User: The target is a DUF1659 domain-containing protein from Eubacteriales, possibly just one domain of it: MAVVETHDNSLLVARYQTGVSVDGAPILRQKSLSGVKATATSEDVYDVAEALFGIVEYPLIQVRRDNRILLSKE

The starting minibinder has 92 residues: GLPRRRLPAAFVAAFENAELNFDKEDLAALANNLLRMAKKYDAAATLKKKGDTRTITLTGVDEVDGKEYEVEFTFDRKKKRLTIRQRVLSAQ

Folding the sequences together gives this model.
């Protein structure tokens, strides 16, 4: 009768800049990493993102955490 | 001083074992960035090279439980893949 939440693994999504267009706009790319633990703090997730994607040549523009929650009826 | 966070502890706290695919040109830059970040966070780092693979191992002590953690980054240039493995070293 009750709806139950199950936390699925989360994604770390990093956007980084690989260049600048002729008009001066940034050229962006995105990579995702699955396997983020539900217990992870935002600080730890950001530090991991910086270590993996904070390459000097490709400035890290945005770090996002996408949480996934499965809903089921029991 | 600089903000200090032990990088091996952050990886263990945030991720299970993981695999990532990268373009081949990015792998060297990523390895160099990990070594740079290890210095920034005072993590011990070692580098091993074997054939088409390069392995960077970071170690550090987690502030919360006092245990030492090891995170191993294996860069496979042939397969264009980064594998991240973590383990707990003996408690102090």
């Amino acid at each position: 009768m009750a709806v139950v939440e199950t936390h699925d693994n989360s994604l770390l999504v990093a956007r980084y800049q690989t260049g600048v267009s002729v008009d001066g706009a940034p050229i962006l790319r995105q990579k995702s990493l699955s396997g983020v633990k539900a217990t992870a703090t935002s600080e730890d997730v950001y530090d991991v993102a910086e270590a993996l994607f904070g390459i000097v040549e490709y400035p890290l523009i945005q770090v996002r955490r996408d949480n996934r929650i499965l809903l089921s009826k029991e | 001083g600089l903000p200090r966070r032990r990088l091996p502890a952050a990886f263990v706290a945030a991720f299970e074992n993981a695999e990532l695919n990268f373009d081949k040109e990015d792998l060297a830059a990523l390895a160099n960035n990990l070594l740079r970040m290890a210095k920034k966070y005072d993590a011990a780092a070692t580098l091993k090279k074997k054939g088409d693979t390069r392995t960077i191992t970071l170690t550090g002590v987690d502030e919360v439980d006092g245990k030492e953690y090891e995170v191993e980054f294996t860069f496979d240039r042939k397969k264009k893949r980064l594998t991240i493995r973590q383990r707990v070293l003996s408690a102090q």

Where do they meet?

Expert: The binder covers a helical stretch of the target, Asp44 to Gly54, and neighbouring strands and loops. Binder Phe11, Phe15, Leu30 and Met37 rest on a hydrophobic patch formed by target Leu33, Val36, Val48, Ala51 and Leu52. Every structure and binding outcome here is computed, not measured.

User: In the binder, what about Asp26→Val, Asn33→Met and Leu82→Ile? Asp26 and Leu82 graze target Tyr58 and Leu52, while helical Asn33 hydrogen-bonds to the target's Ala51 backbone and touches Ile55.

Expert: This variant is predicted to bind worse than the start and has no reliable pose. Methionine cannot replace the amide's hydrogen bond, a possible cost, though any of the mutations could contribute.

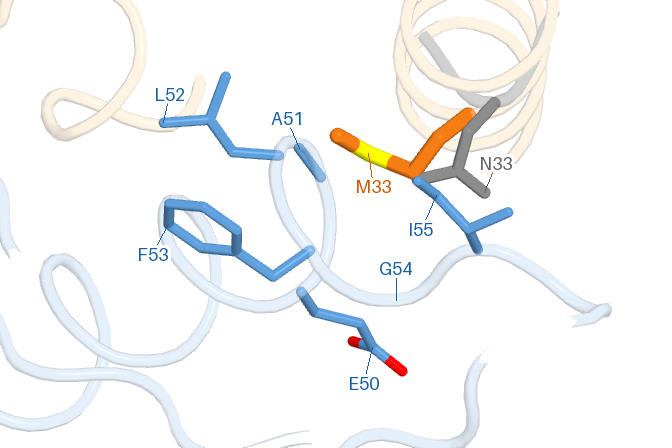
Asn33→Met laid onto the earlier pose near target Ala51 and Ile55, with the old side chain gray, the new one orange and target residues blue. In every panel, a dashed line is a polar contact in that particular model; the text goes by what most predictions agree on, which may be fewer bonds.

User: And Phe22→Val with Tyr41→Arg? Phe22, on the first strand, brushes target Lys31, and Tyr41, on the second helix, hydrogen-bonds to target Asp47.

Expert: The modelled interaction gets stronger, making this the current lead, with both mutations carried forward. Val22 still only brushes Lys31, but Arg41 forms a salt bridge with Asp47, and binder Leu30 gains contact with target Ile55. Charge pairing is a plausible reason, although neither mutation is isolated.

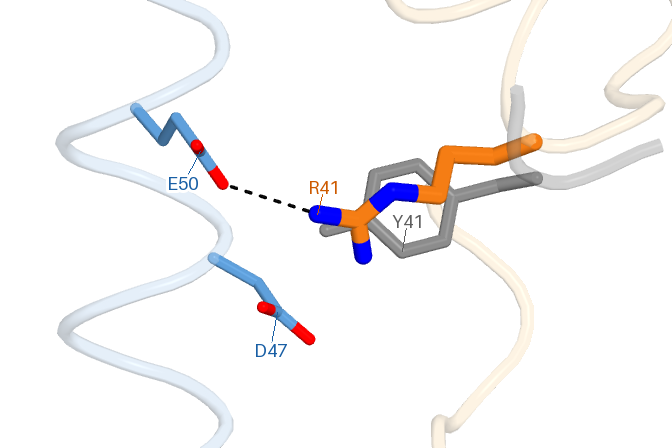
Tyr41→Arg beside target Asp47 and Glu50.

User: What do Ala14→Thr and Lys24→Phe do? Ala14, in the first helix, touches target Asp44 and makes a backbone hydrogen bond with target Lys37. Loop residue Lys24 has no steady partner.

Expert: The pair scores far below the current lead in the predictions. No trustworthy pose emerges, and this variant alone cannot tell us which mutation is responsible.

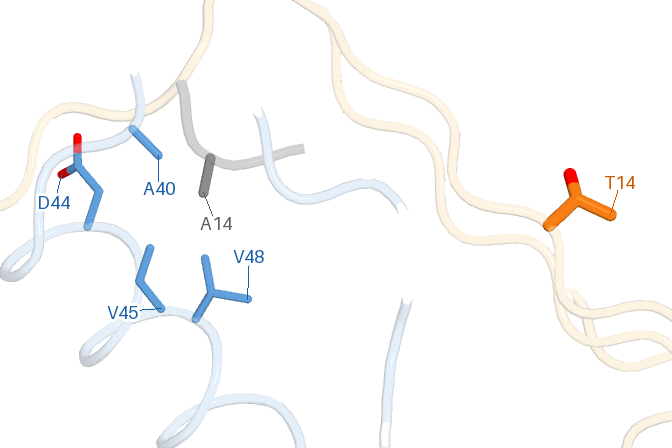
Ala14→Thr laid onto the earlier pose near target Ala40, Asp44, Val45 and Val48.

User: How about Arg4→Phe, Glu16→Leu and Gln86→Met? Arg4 forms a salt bridge with target Asp47. Glu16 bonds backbone to backbone with target Gly35 and rests on target Lys37, which Gln86 just reaches.

Expert: They are expected to hurt badly, and the binder's placement becomes uncertain. Two charged side chains near opposite charges turn hydrophobic, which may suit these polar spots poorly.

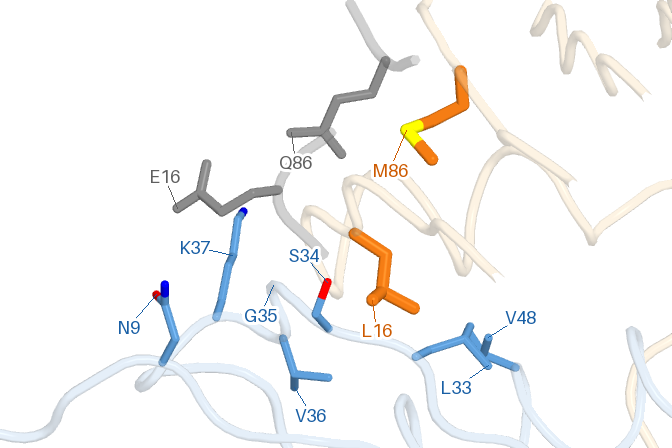
Glu16→Leu and Gln86→Met near target Gly35, Val36 and Lys37.

User: Consider Arg5→Lys, Ala29→Glu and Ile84→Ala. Arg5 makes a salt bridge with target Asp44, while the binder's Ala29 and Ile84 lie against target Ile55 and Leu52.

Expert: This variant is much less likely to bind, by the model, and lacks a dependable pose. Lysine keeps the charge, but glutamate brings an acid to a hydrophobic contact and alanine shortens another. Any of the three could matter.

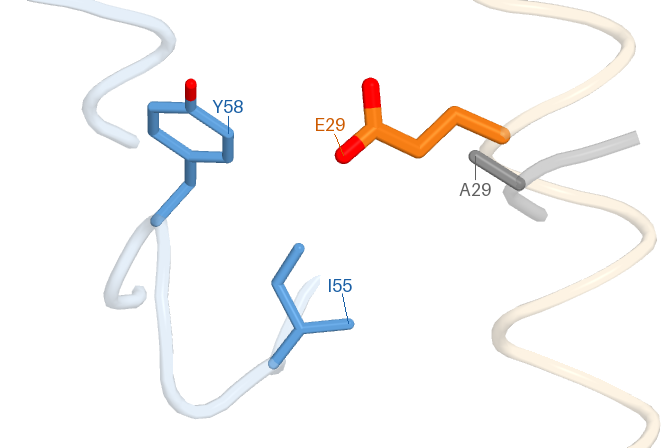
Ala29→Glu near target Ile55 and Tyr58.

User: What happens with Leu2→Lys and Asn33→Ala? Leu2 has no lasting contact. In the current lead, Asn33 hydrogen-bonds to the backbone of target Glu50 and Ala51 and touches Ile55.

Expert: The modelled interaction gets much weaker. Lys2 also finds no partner, and Ala33 only skims target Ala51. Binder Ile84 gains target Leu33, but binder Ala29 loses Ile55, and binder Arg36 loses its bond to the target's Gly54 backbone. Asparagine's amide probably helps anchor this end of the target helix.

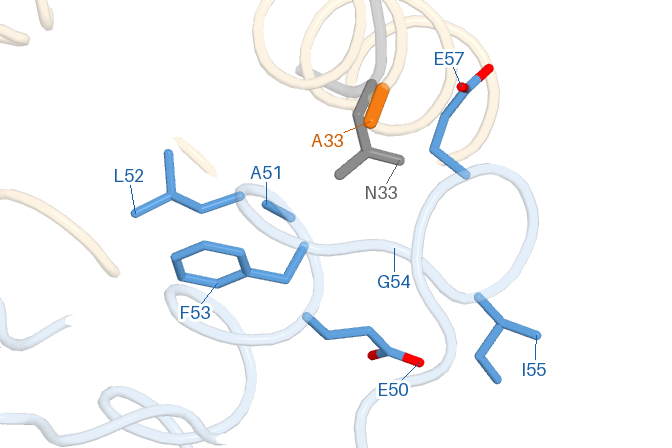
Asn33→Ala beside target Glu50, Ala51, Gly54 and Ile55.

User: What about Lys24→Phe alone, at that loop position with no steady partner?

Expert: It is predicted to bind far worse, with no convincing pose. This mutation could therefore account for the earlier drop when paired with Ala14→Thr. The contacts don't explain why.

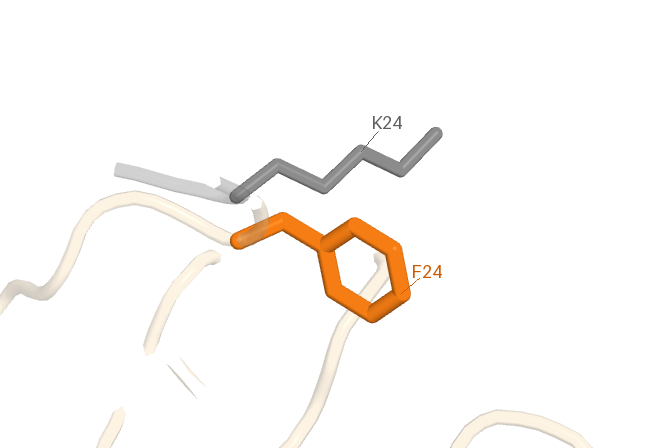
Lys24→Phe laid onto the earlier pose, with no target residue close enough to draw.

User: And Leu2→Tyr, Glu19→Gln and Leu20→Ala? Leu2 is unpartnered, while on the first strand Glu19 grazes target Leu33 and Leu20 contacts target Phe53.

Expert: Predicted binding is about the same, so the current lead stays. Tyr2 remains free, Gln19 makes a backbone hydrogen bond with target Ser34, and Ala20 sits on target Leu33. Binder Asp26 and Ile84 also pick up target Tyr16 and Leu33, respectively. This edge seems able to rearrange without a net gain.

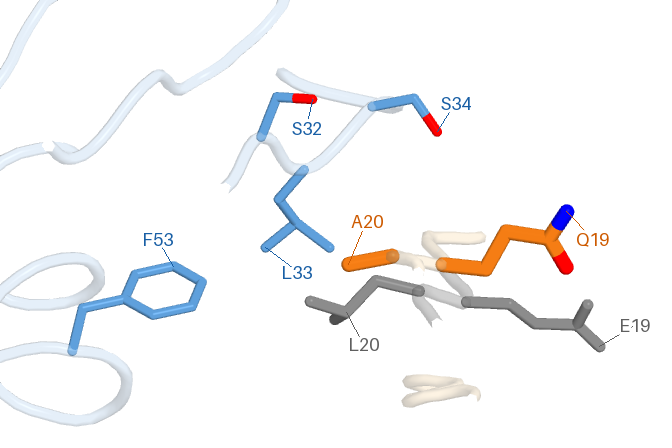
Leu20→Ala and Glu19→Gln near target Leu33, Ser34 and Phe53.

User: What does Asp26→Arg do? In the current lead, this loop aspartate forms a salt bridge with target Arg29.

Expert: It is expected to hurt. Arg26 lies against target Ile55 and Tyr58, and the bridge is gone. Binder Arg36 also loses its bond to target Gly54, and binder Phe73 leaves target Leu52. In this setting, the new packing apparently fails to repay those losses.

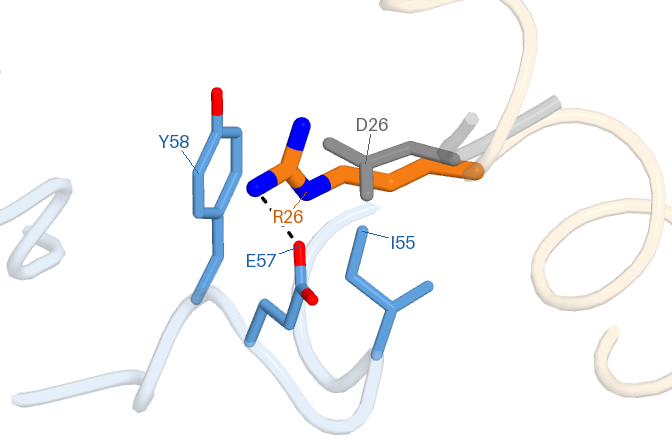
Asp26→Arg near target Ile55, Glu57 and Tyr58, with the old binder laid onto the new pose.

User: Take Arg4→Gln, Glu16→Gly and Asn33→Asp. The old residues bond to target Asp47, Gly35 and the Glu50 and Ala51 backbone, respectively.

Expert: The model rates this variant far less likely to bind and cannot place it with confidence. Aspartate resembles asparagine in shape but cannot donate hydrogen bonds to backbone carbonyls. Losing Arg4's charge or loosening the loop with glycine could also contribute.

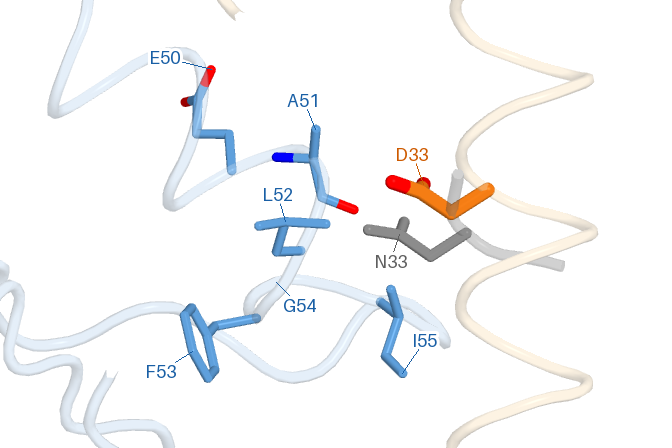
Asn33→Asp beside target Glu50, Ala51 and Gly54.

User: What about Phe11→Ile with Ala14→Leu, both in the first helix? Phe11 covers target Val48, Ala51 and Leu52, and Ala14 touches target Asp44 while bonding to the Lys37 backbone.

Expert: Together they are predicted to bind much worse. Leu14 keeps the backbone bond and contacts target Ala40, Asp44, Val45 and Val48. However, Ile11 scarcely reaches Val48, and binder Glu16 comes off target Lys37. Losing the ring's broad coverage is a likely cause, though leucine might also crowd its site.

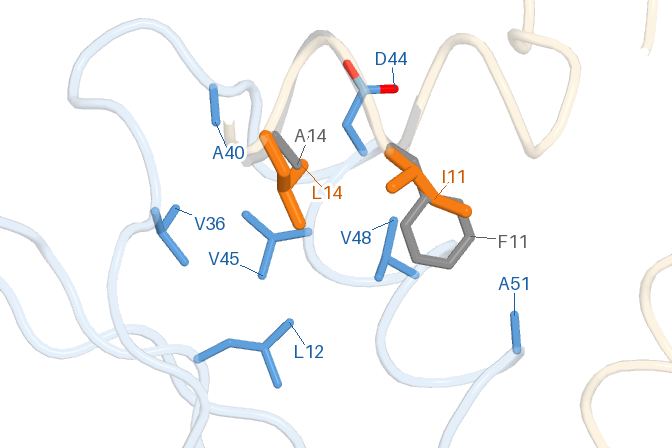
Ala14→Leu and Phe11→Ile near target Ala40, Asp44, Val45, Val48 and Ala51.

User: How do Glu19→Trp, Leu20→Val and Asn33→His fare? Glu19 brushes target Leu33, Leu20 meets target Phe53, and Asn33 holds the target helix's backbone.

Expert: The modelled interaction is far weaker, with no settled pose. Histidine can donate a hydrogen bond, but its ring may not fit where the amide does. The two strand mutations cloud that reading.

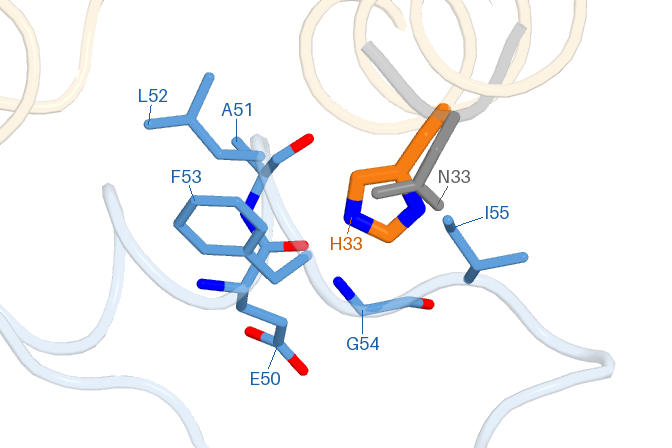
Asn33→His laid onto the earlier pose near target Glu50, Ala51 and Ile55.

User: And Arg5→Leu, Glu16→Gly and Asn33→Gly? Arg5 pairs with target Asp44, Glu16 meets target Gly35 and Lys37, and Asn33 bonds to target Glu50 and Ala51.

Expert: The predictions score this well below the current lead and give no credible pose. The side chains behind a salt bridge and the helix-end hydrogen bonds disappear together, and glycine may destabilise the binder's second helix.

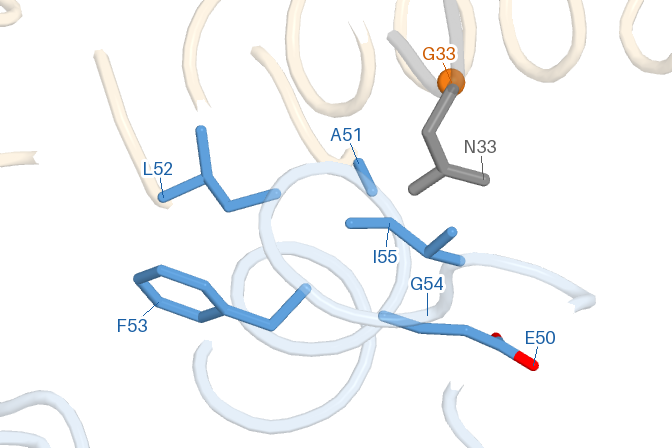
Asn33→Gly laid onto the earlier pose near target Glu50, Ala51 and Gly54.

User: What about Ala14→Thr alone, where alanine touches target Asp44 and bonds to the Lys37 backbone?

Expert: It is predicted to bind better and becomes the current lead. Thr14 keeps the backbone bond and nestles against target Val36, Ala40 and Val48. Binder Asn21 gains a backbone hydrogen bond to target Lys31 and binder Leu34 reaches target Ala51, while binder Ala18 leaves target Leu33. Threonine probably fills space that alanine leaves open, and its earlier pairing's drop now points to Lys24→Phe.

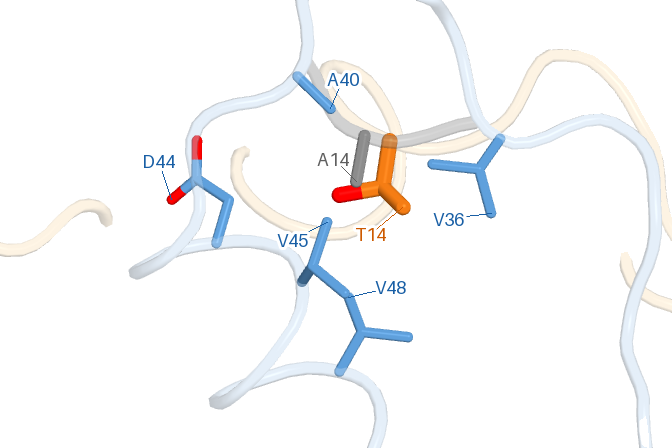
Ala14→Thr among target Val36, Ala40, Asp44, Val45 and Val48.

User: On that design, what do Lys24→Phe and Leu82→Ile do? Lys24 still has no steady partner, and Leu82, in a strand, grazes target Leu52.

Expert: They are expected to hurt severely, and no pose is well supported. This resembles the earlier Phe24 variants, although a contribution from Ile82 cannot be excluded.

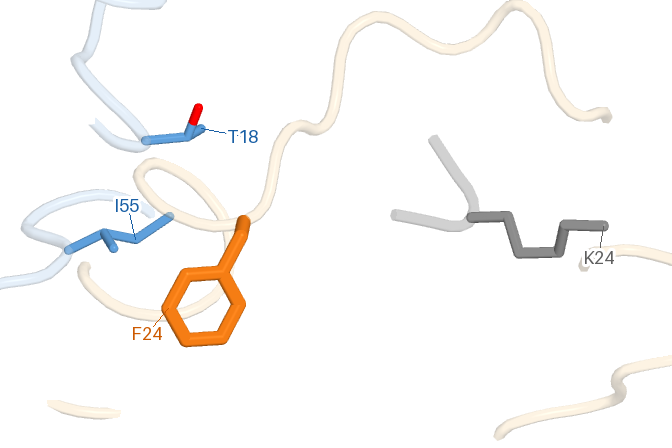
Lys24→Phe laid onto the earlier pose near target Thr18 and Ile55.

User: What about Arg6→Ser, Lys24→Phe and Asp26→Lys? Arg6 and Lys24 have no lasting contacts, while Asp26 touches target Thr18 and pairs with target Arg29.

Expert: The modelled interaction gets stronger, and all three pass into the current lead. Ser6 stays unpartnered, Phe24 settles among target Tyr16, Lys31, Phe53 and Ile55, and Lys26 lies on target Tyr58. Binder Thr14 loses target Ala40, and binder Leu20 and Asn21 lose target Lys31.

Phe24 and a positive residue at 26 each fare worse apart, so they may cooperate. Perhaps releasing the Arg29 bridge lets the ring reach its pocket, which then repays the lost bridge. No variant separates this from Ser6's effect.

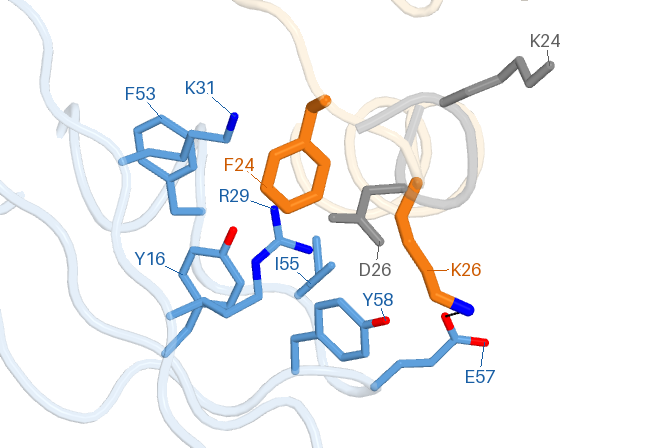
Asp26→Lys and Lys24→Phe near target Tyr16, Arg29, Lys31, Phe53, Ile55 and Tyr58.

User: And Leu20→Glu? That strand leucine now only brushes target Ser34.

Expert: By the model, the variant is far less likely to bind, and its pose is unreliable. So light a contact doesn't explain the drop. Since alanine is tolerated here in an earlier combination, the charge may be the problem, perhaps for the binder's own fold.

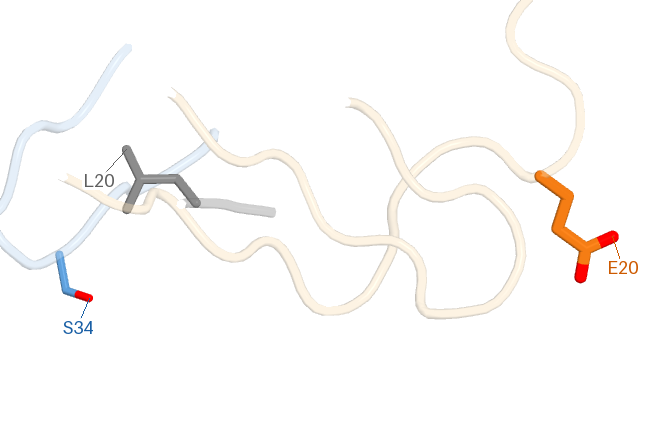
Leu20→Glu laid onto the earlier pose near target Ser34.

User: Which design comes out best overall?

Expert: The one combining Arg6→Ser, Ala14→Thr, Phe22→Val, Lys24→Phe, Asp26→Lys and Tyr41→Arg. It is predicted to bind far better than the start, with a confidently modelled interface.

Its sequence is: GLPRRSLPAAFVATFENAELNVDFEKLAALANNLLRMAKKRDAAATLKKKGDTRTITLTGVDEVDGKEYEVEFTFDRKKKRLTIRQRVLSAQ

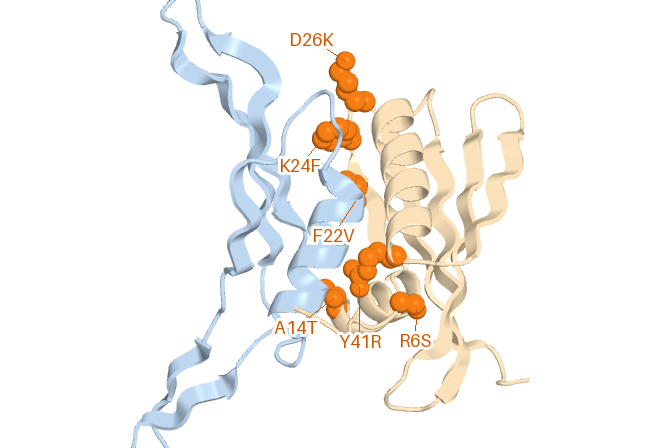
The final complex, with the target pale blue, the binder pale orange and side chains that differ from the start as orange spheres.

User: So what does this target want from a binder?

Expert: The predictions favor a hydrophobic centre with well-matched polar edges. Binder Phe11 and Phe15 spread their rings over target Leu33, Val36, Val48, Ala51 and Leu52, supported by Ile84. A compact threonine at binder position 14 fits against target Val36, Val45 and Val48, and binder Ala29 and Leu30 cover target Ile55.

At the edges, they favor binder arginines at 4 and 41 for target Asp47 and at 5 for target Asp44. Binder residues 14 and 16 hold target Lys37 and Gly35 through backbone hydrogen bonds, and binder Asn33 and Arg36 bond to the backbone at the target helix's end. Every variant replacing Asn33 is predicted to bind worse, though each carries other mutations.

The predictions also favor phenylalanine at binder position 24, against target Tyr16, Phe53 and Ile55, but only alongside Lys26 and Ser6. They argue against Phe24 or Arg26 alone, against glutamate at 20 and, less directly, against shrinking Phe11 or removing the arginines that face the target's aspartates.